# Side-chain requirements for a minibinder against a Halochromatium phasin

The site on this phasin domain-containing protein from Halochromatium is a long, mostly helical surface where methionines and aromatic rings lie among charged residues. A binder must cover the nonpolar groups without stranding those charges away from water. The structures and binding effects described here were computed, not measured.

Target sequence: MNLNDNMKTLNDLTNNSVERMTALGELNMKVAERMATRQMDLFGRWMEQGTKLMRAATEARGYSDLYKTQVDMTKEASEQMMAESKTSLQLATETRDEYRAWFEATMAEMRKGGGLVEATAKA

Starting minibinder, 83 residues: SPRAALAALLAELIPKAADFLKKFQKKLDRVAEIFKEAEENGDDDDDEEGKEALKELLDEMLPEQDKIKRLLAKFKSMKRRLQ

Predicted starting complex, target first:
Amino acid sequence: MNLNDNMKTLNDLTNNSVERMTALGELNMKVAERMATRQMDLFGRWMEQGTKLMRAATEARGYSDLYKTQVDMTKEASEQMMAESKTSLQLATETRDEYRAWFEATMAEMRKGGGLVEATAKA
Amino acid sequence: SPRAALAALLAELIPKAADFLKKFQKKLDRVAEIFKEAEENGDDDDDEEGKEALKELLDEMLPEQDKIKRLLAKFKSMKRRLQ
């Protein structure tokens, strides 16, 4: 096995690694996007239920305890939804951004390694 | 690109959803306070004030709900095209 064969093998391994890392990066971004999409769908359903409950409360007659209970339950659900949605959406966004930054740094380091291998082959 | 357009819709939806929750919670706090005052006075006639506050809440929140629903429908339609 000569020097040219060794250099080609290293180039092929480097290119394969870049391709696999690129595909992995795109997959992780899809996962973060899917998580954010699920949270928005849950929010949409909650939003419609909350306003429906409030409309029913404006049309109800009789016991003030029923109005108070409906308002209190909707308030608690809104607080829980806001806290959970904010945390989940923040985590999805931060995970996507951190992975992108890691991917860019990894690609830059692999390009430096490829250049070093090329320089060694000339020597 | 279709992926970039989908991400832009999410970036618009997230702050609108957060703003909706914040406004809804603030308005519910006001309504709950009205009902609490009526209970402390032992007066069922104050139900009318609480119901009026609920109607005001709905009048302000339903247009926002419609805007978010339209954005969600656009997002779901765009997502289907990518499949």

Each candidate was made from and compared with the template, the best design at that point. Target residues are labelled as such, and all others belong to the binder.

## 1. Gln65 to Val

Gln65 to Val, in helix 2, was predicted to impair binding. The glutamine had rested against target Met47 and Thr51 and hydrogen-bonded to the latter. Valine is shorter and cannot form that bond, but the mutant could not be placed reliably, so the cause remained uncertain.

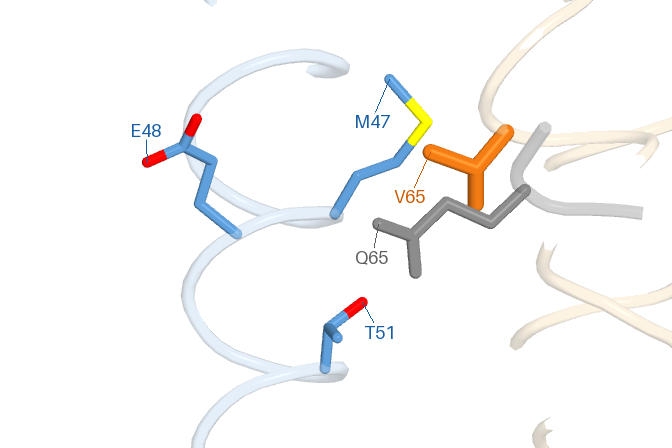
Gln65 to Val near target Met47, Glu48 and Thr51, with the old side chain gray, the new one orange and target residues blue. Only one of the repeated predictions is pictured each time, with dashes for its possible hydrogen bonds; the text follows the consensus of the predictions, so the two can differ.

## 2. Leu21 to Arg

Predicted binding was unchanged by Leu21 to Arg, in helix 1. Leucine had touched target Phe43, Trp46, Met81 and Met82, whereas arginine kept only Trp46 and the binder shifted. Its long aliphatic stem may have partly substituted for leucine. The template was retained.

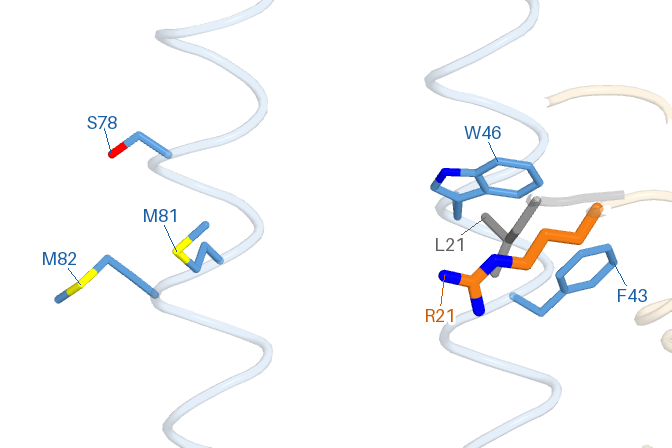
Leu21 to Arg with target Phe43, Trp46, Met81 and Met82.

## 3. Asp47 to His, Gln65 to Lys and Lys79 to Tyr

Together, Asp47 to His, Gln65 to Lys and Lys79 to Tyr left predicted binding about level and were not adopted. In helix 2, His47 lost a marginal contact with target Gly62. Lys65 preserved the glutamine's packing but traded its hydrogen bond for a salt bridge to target Glu48. Tyr79 removed a positive charge near target Arg34 and lay against target Glu33 and Thr37. Gains and losses may have cancelled.

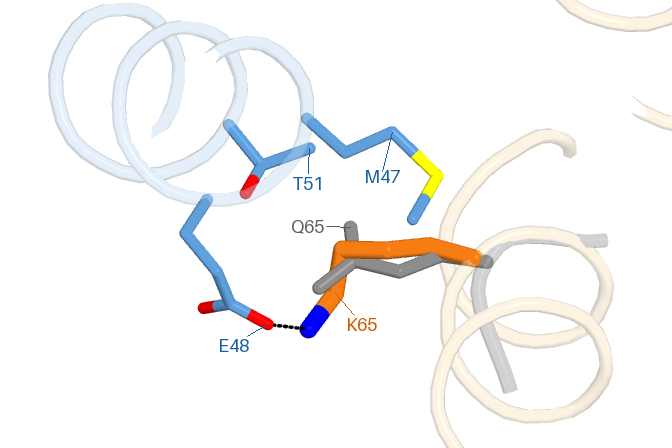
Gln65 to Lys with target Met47, Glu48 and Thr51.

## 4. Leu54 to Ala, Lys55 to Arg and Phe75 to Tyr

The combination of Leu54 to Ala, Lys55 to Arg and Phe75 to Tyr was predicted to boost binding and became the template. Ala54 kept the leucine's contacts with target Met54 and Ala57 but gave up target Thr58 and Val71. Arg55 stayed against target Thr58, and the hydroxyl of Tyr75 added a hydrogen bond to target Thr37.

The binder also shifted, bringing Val31, Phe35 and Glu39 onto target Met54, Ala57 and Tyr63, respectively. A smaller residue 54 may have allowed this reseating, although no mutation was tested alone.

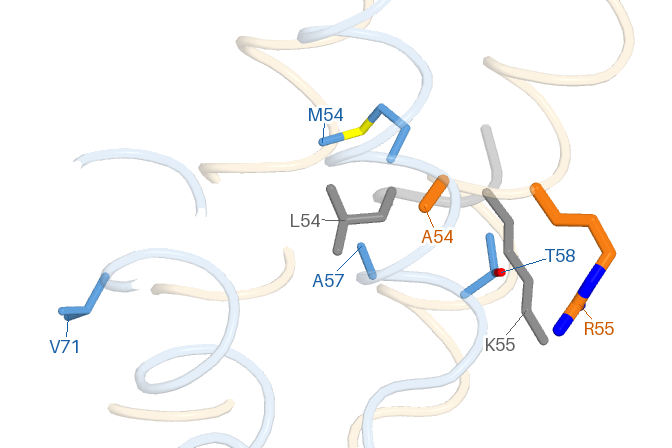
Leu54 to Ala and Lys55 to Arg with target Met54, Ala57, Thr58 and Val71.

## 5. Leu6 to Phe

Leu6 to Phe was predicted to diminish binding. Early in helix 1, the leucine had only grazed target Glu33, and the ring pressed against it more fully. Covering a carboxylate with a nonpolar group may cost more in hydration than it returns in packing.

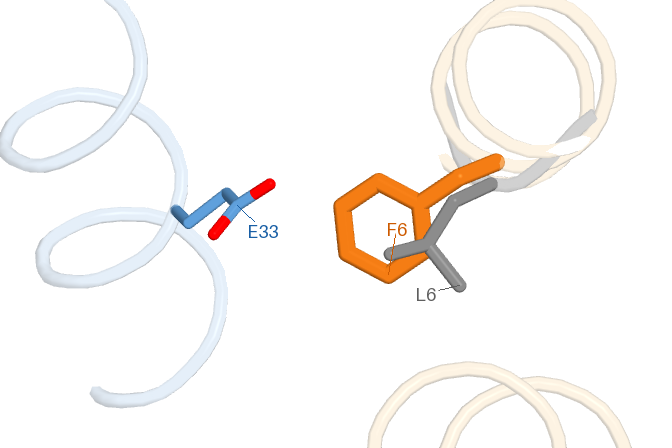
Leu6 to Phe beside target Glu33, with the old binder overlaid on the new pose.

## 6. Leu13 to Trp

With Leu13 to Trp, the binder was predicted to bind more tightly, and the mutation was carried forward. The indole kept the leucine's contact with target Met40 and extended to target Phe43, while nearby Leu10 also reached that methionine. Phe20 and Ile68 lost contact with target Phe43, and Tyr75 lost its hydrogen bond. A broad ring against sulfur and aromatic groups plausibly outweighed those losses.

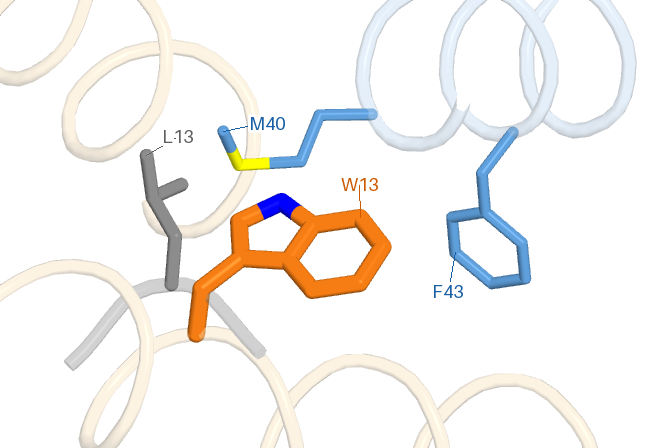
Leu13 to Trp with target Met40 and Phe43.

## 7. Leu10 to Ile, Lys51 to Glu and Arg55 to Glu

Predicted binding was reduced when Leu10 to Ile, Lys51 to Glu and Arg55 to Glu were combined. Ile10 largely withdrew from target Ala36 and Met40. Glu51 lost the lysine's hydrogen bond to the backbone of target Ala60 and most of its contact with target Thr58, which Glu55 still touched. Arg3 also lost its salt bridge to target Glu33. Looser packing or added negative charge near target Glu59 could have been responsible, but the effects were not separated.

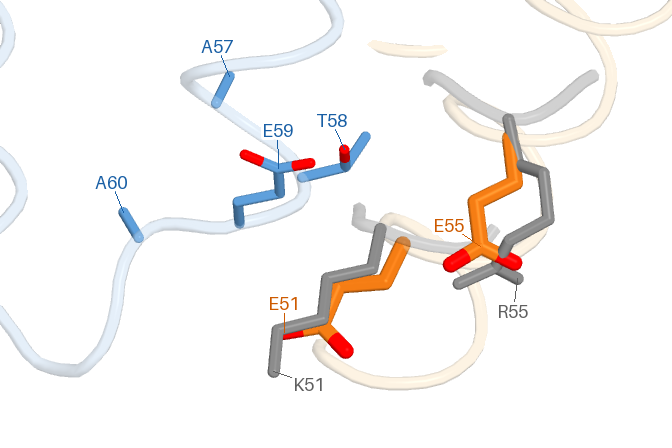
Lys51 to Glu and Arg55 to Glu with target Ala57, Thr58, Glu59 and Ala60.

## 8. Asp45 to Met

Asp45 to Met was predicted to destabilize the complex severely. The aspartate had only brushed Arg61 and Gly62 in a target loop, and methionine made no lasting contact. Such small changes did not explain the penalty, though the acid may have complemented the arginine's charge or stabilized the start of helix 2.

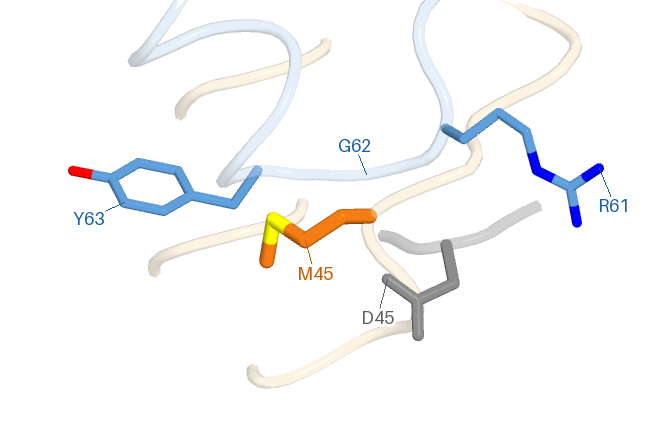
Asp45 to Met near target Arg61, Gly62 and Tyr63.

## 9. Ala32 to Phe

Ala32 to Phe was predicted to improve binding and gave the next template. Alanine had made no persistent target contact from this part of helix 1, but the ring reached target Leu53, Leu66 and Gln70. Neighboring Phe35 gained target Gly62 and Tyr63. Burial of a previously unused, largely hydrophobic patch was the likely benefit, and it came despite loss of the Gln65 hydrogen bond.

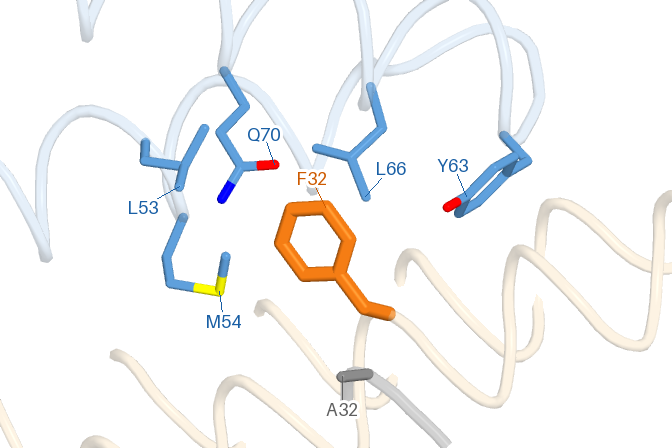
Ala32 to Phe with target Leu53, Met54, Tyr63, Leu66 and Gln70.

## 10. Leu82 to Ile

Leu82 to Ile made no appreciable difference to predicted binding and was set aside. A faint contact with target Glu33 disappeared, suggesting that this C-terminal leucine had contributed little.

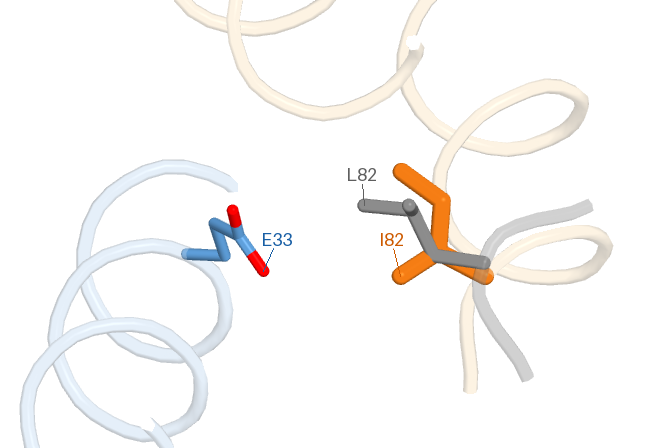
Leu82 to Ile near target Glu33.

## 11. Leu21 to Val

After Leu21 to Val, predicted binding was unchanged, as was the template. Valine still reached target Phe43 and Trp46, although Phe24 lost contact with the latter. Taken with the arginine candidate, this suggested a tolerant position.

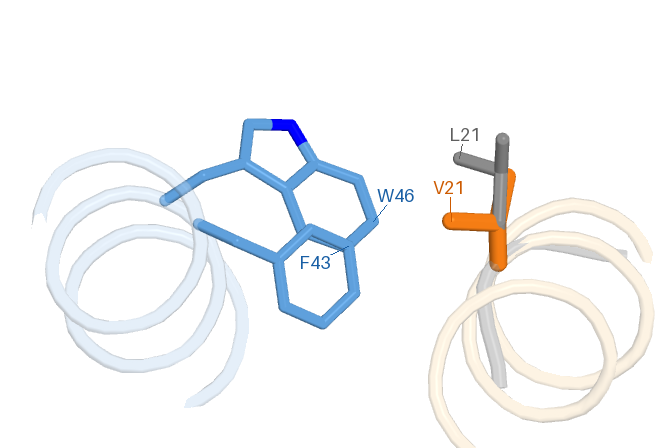
Leu21 to Val with target Phe43 and Trp46.

## 12. Phe24 to Leu

The Phe24 to Leu candidate was predicted to bind far more weakly. From the middle of helix 1, the ring had spanned target Trp46, Gly50, Thr51 and Met54. Leucine retained only the glycine and methionine, and Phe20 slipped off target Phe43. A flat ring probably fills the space over the glycine while reaching the tryptophan, which hydrophobicity alone could not achieve.

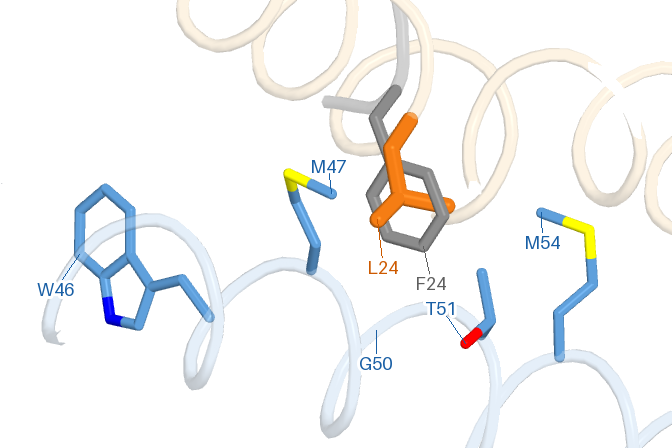
Phe24 to Leu with target Trp46, Met47, Gly50, Thr51 and Met54.

## 13. Ala17 to Gly

Ala17 to Gly had no clear effect on predicted binding and was not kept. Removing the methyl group loosened the contact with target Phe43, which Phe20 and Ile68 also left. Continued coverage by Trp13 and Leu21 may have cushioned the loss.

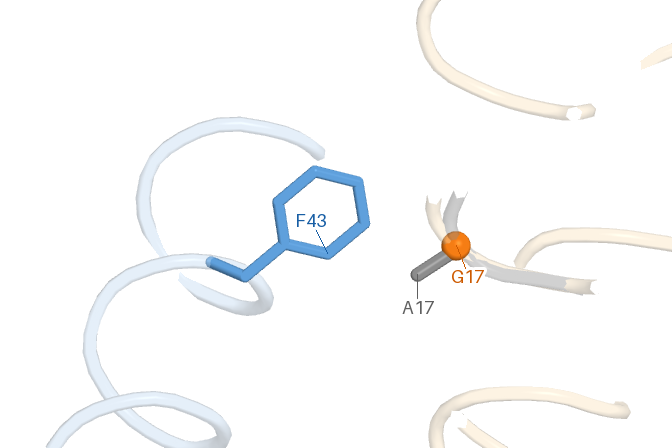
Ala17 to Gly beside target Phe43.

## 14. Leu62 to Pro

Leu62 to Pro was predicted to impair binding sharply. The leucine's contact with target Thr51 vanished, although Met61 moved onto that residue. Phe20 lost target Trp46, and Phe24 lost target Thr51. Proline lacks a backbone amide hydrogen and may have distorted helix 2, disturbing the aromatic residues on helix 1.

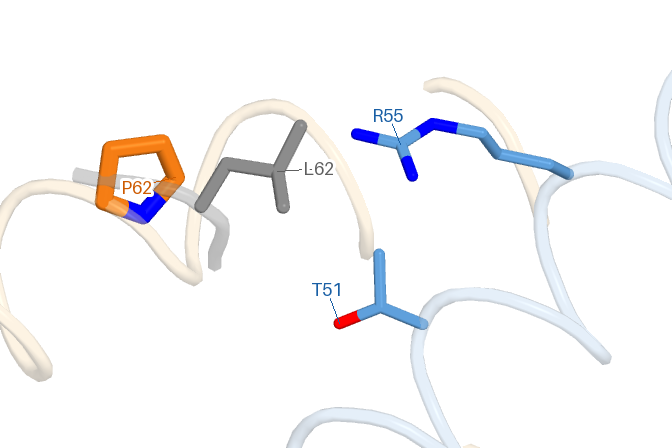
Leu62 to Pro with target Thr51 and Arg55.

## 15. Ala54 to Gln

A large reduction in predicted binding followed Ala54 to Gln. Alanine had sat against target Ala57 and Thr58, and glutamine exchanged the former for target Met54. Phe24 meanwhile lost target Thr51 and Met54. Since leucine had occupied this position earlier, size may not have been the whole problem, and a polar amide in snug, mostly nonpolar surroundings probably contributed.

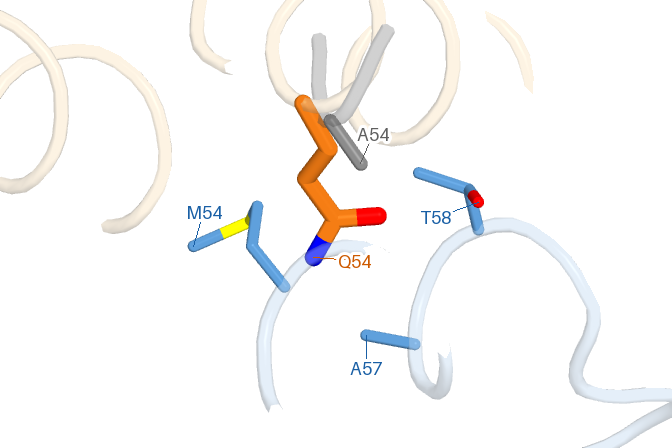
Ala54 to Gln with target Met54, Ala57 and Thr58.

## 16. Asp47 to Ser

Predicted binding held steady with Asp47 to Ser, so the template stood. The aspartate had by now formed a hydrogen bond to the backbone of target Gly62, which serine scarcely reached. That bond appeared dispensable, perhaps because water could replace it.

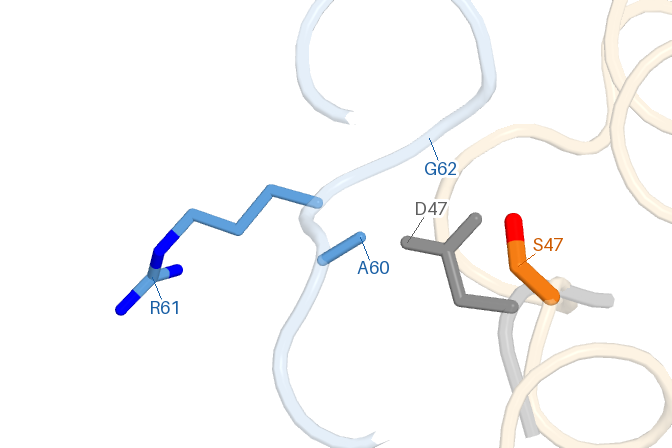
Asp47 to Ser with target Ala60, Arg61 and Gly62.

## 17. Arg55 to His

Arg55 to His left predicted binding essentially unchanged and was not adopted. Both side chains lay against target Thr58, suggesting that this contact did not need a full positive charge.

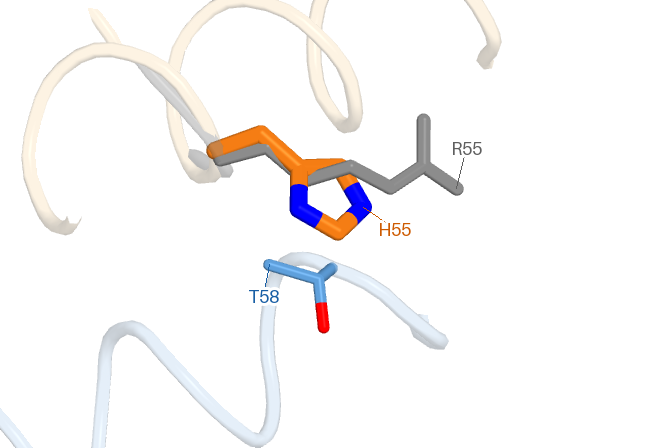
Arg55 to His beside target Thr58.

## 18. Leu82 to Lys

Leu82 to Lys was predicted to destabilize the complex. Lysine turned a glancing contact with target Glu33 into a salt bridge, but Phe24 lost target Thr51. An exposed ion pair often yields little, and Arg3 already paired with that glutamate. Why binding was predicted to fall remained unclear.

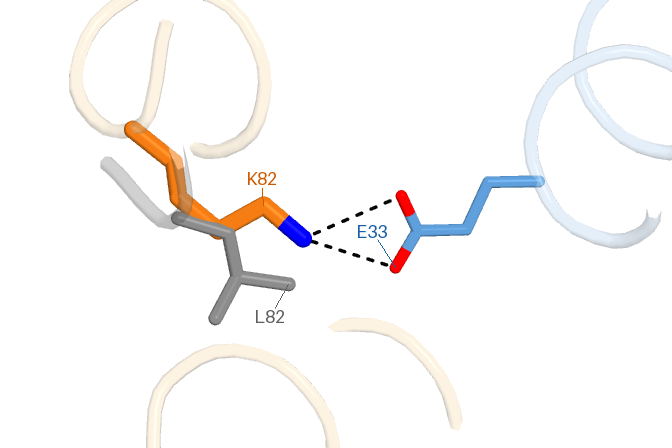
Leu82 to Lys with target Glu33.

## 19. Asp47 to Lys

Asp47 to Lys was predicted to diminish binding. Lysine touched target Gly62 without the backbone hydrogen bond, and Lys51, Phe24 and Leu72 lost target Glu59, Thr51 and Asp41, respectively. Because serine had been tolerated, as had histidine in a combined candidate, a positive charge near target Arg61 was a likelier cause than the missing bond.

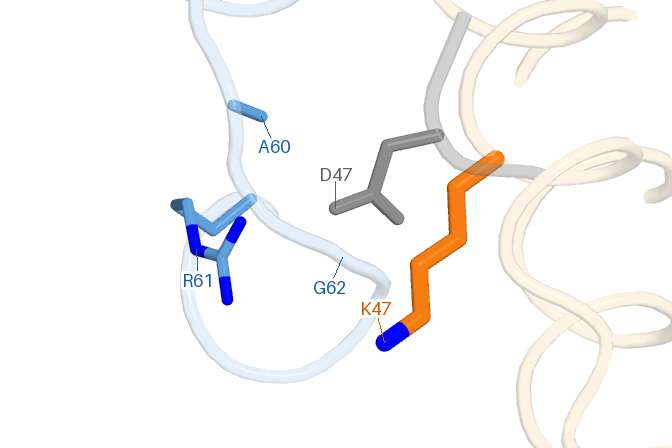
Asp47 to Lys with target Ala60, Arg61 and Gly62.

## The resulting design

Candidate 9 was the best overall, carrying Leu13 to Trp, Ala32 to Phe, Leu54 to Ala, Lys55 to Arg and Phe75 to Tyr. It was predicted to bind far more tightly than the starting design, with a confidently modelled interface.

Final sequence: SPRAALAALLAEWIPKAADFLKKFQKKLDRVFEIFKEAEENGDDDDDEEGKEAARELLDEMLPEQDKIKRLLAKYKSMKRRLQ

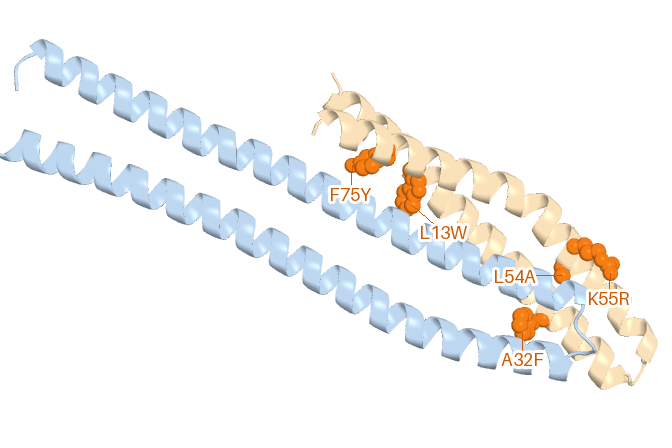
The final complex, with the target pale blue, the binder pale orange and side chains that differ from the start as orange spheres.

## What the predictions favor

The predictions favored aromatic side chains along helix 1, facing the target's hydrophobic strip: Trp13 on target Met40 and Phe43, Phe24 between target Trp46 and Met54, and Phe32 on target Leu53 and Leu66. Phe20 and Phe35 extended this surface but were not mutated. On helix 2, the preferred residues were a small, nonpolar Ala54, a helix-compatible Leu62 and an acidic Asp45, while a long polar side chain suited position 65 better than valine. Arg3, Lys69 and Lys76 formed flanking salt bridges with target Glu33, Glu48 and Asp41, although their contributions were not isolated.

Positions 17, 21 and 55 tolerated some variation. The changes to avoid were loss of the ring at 24, proline at 62, glutamine at 54 and methionine at 45. Smaller predicted penalties argued against lysine at 47 or 82, phenylalanine at 6, and the combination of Ile10 with glutamates at 51 and 55. Added bulk was favored where it covered nonpolar target surface, whereas extra contact with target Glu33 brought no predicted gain.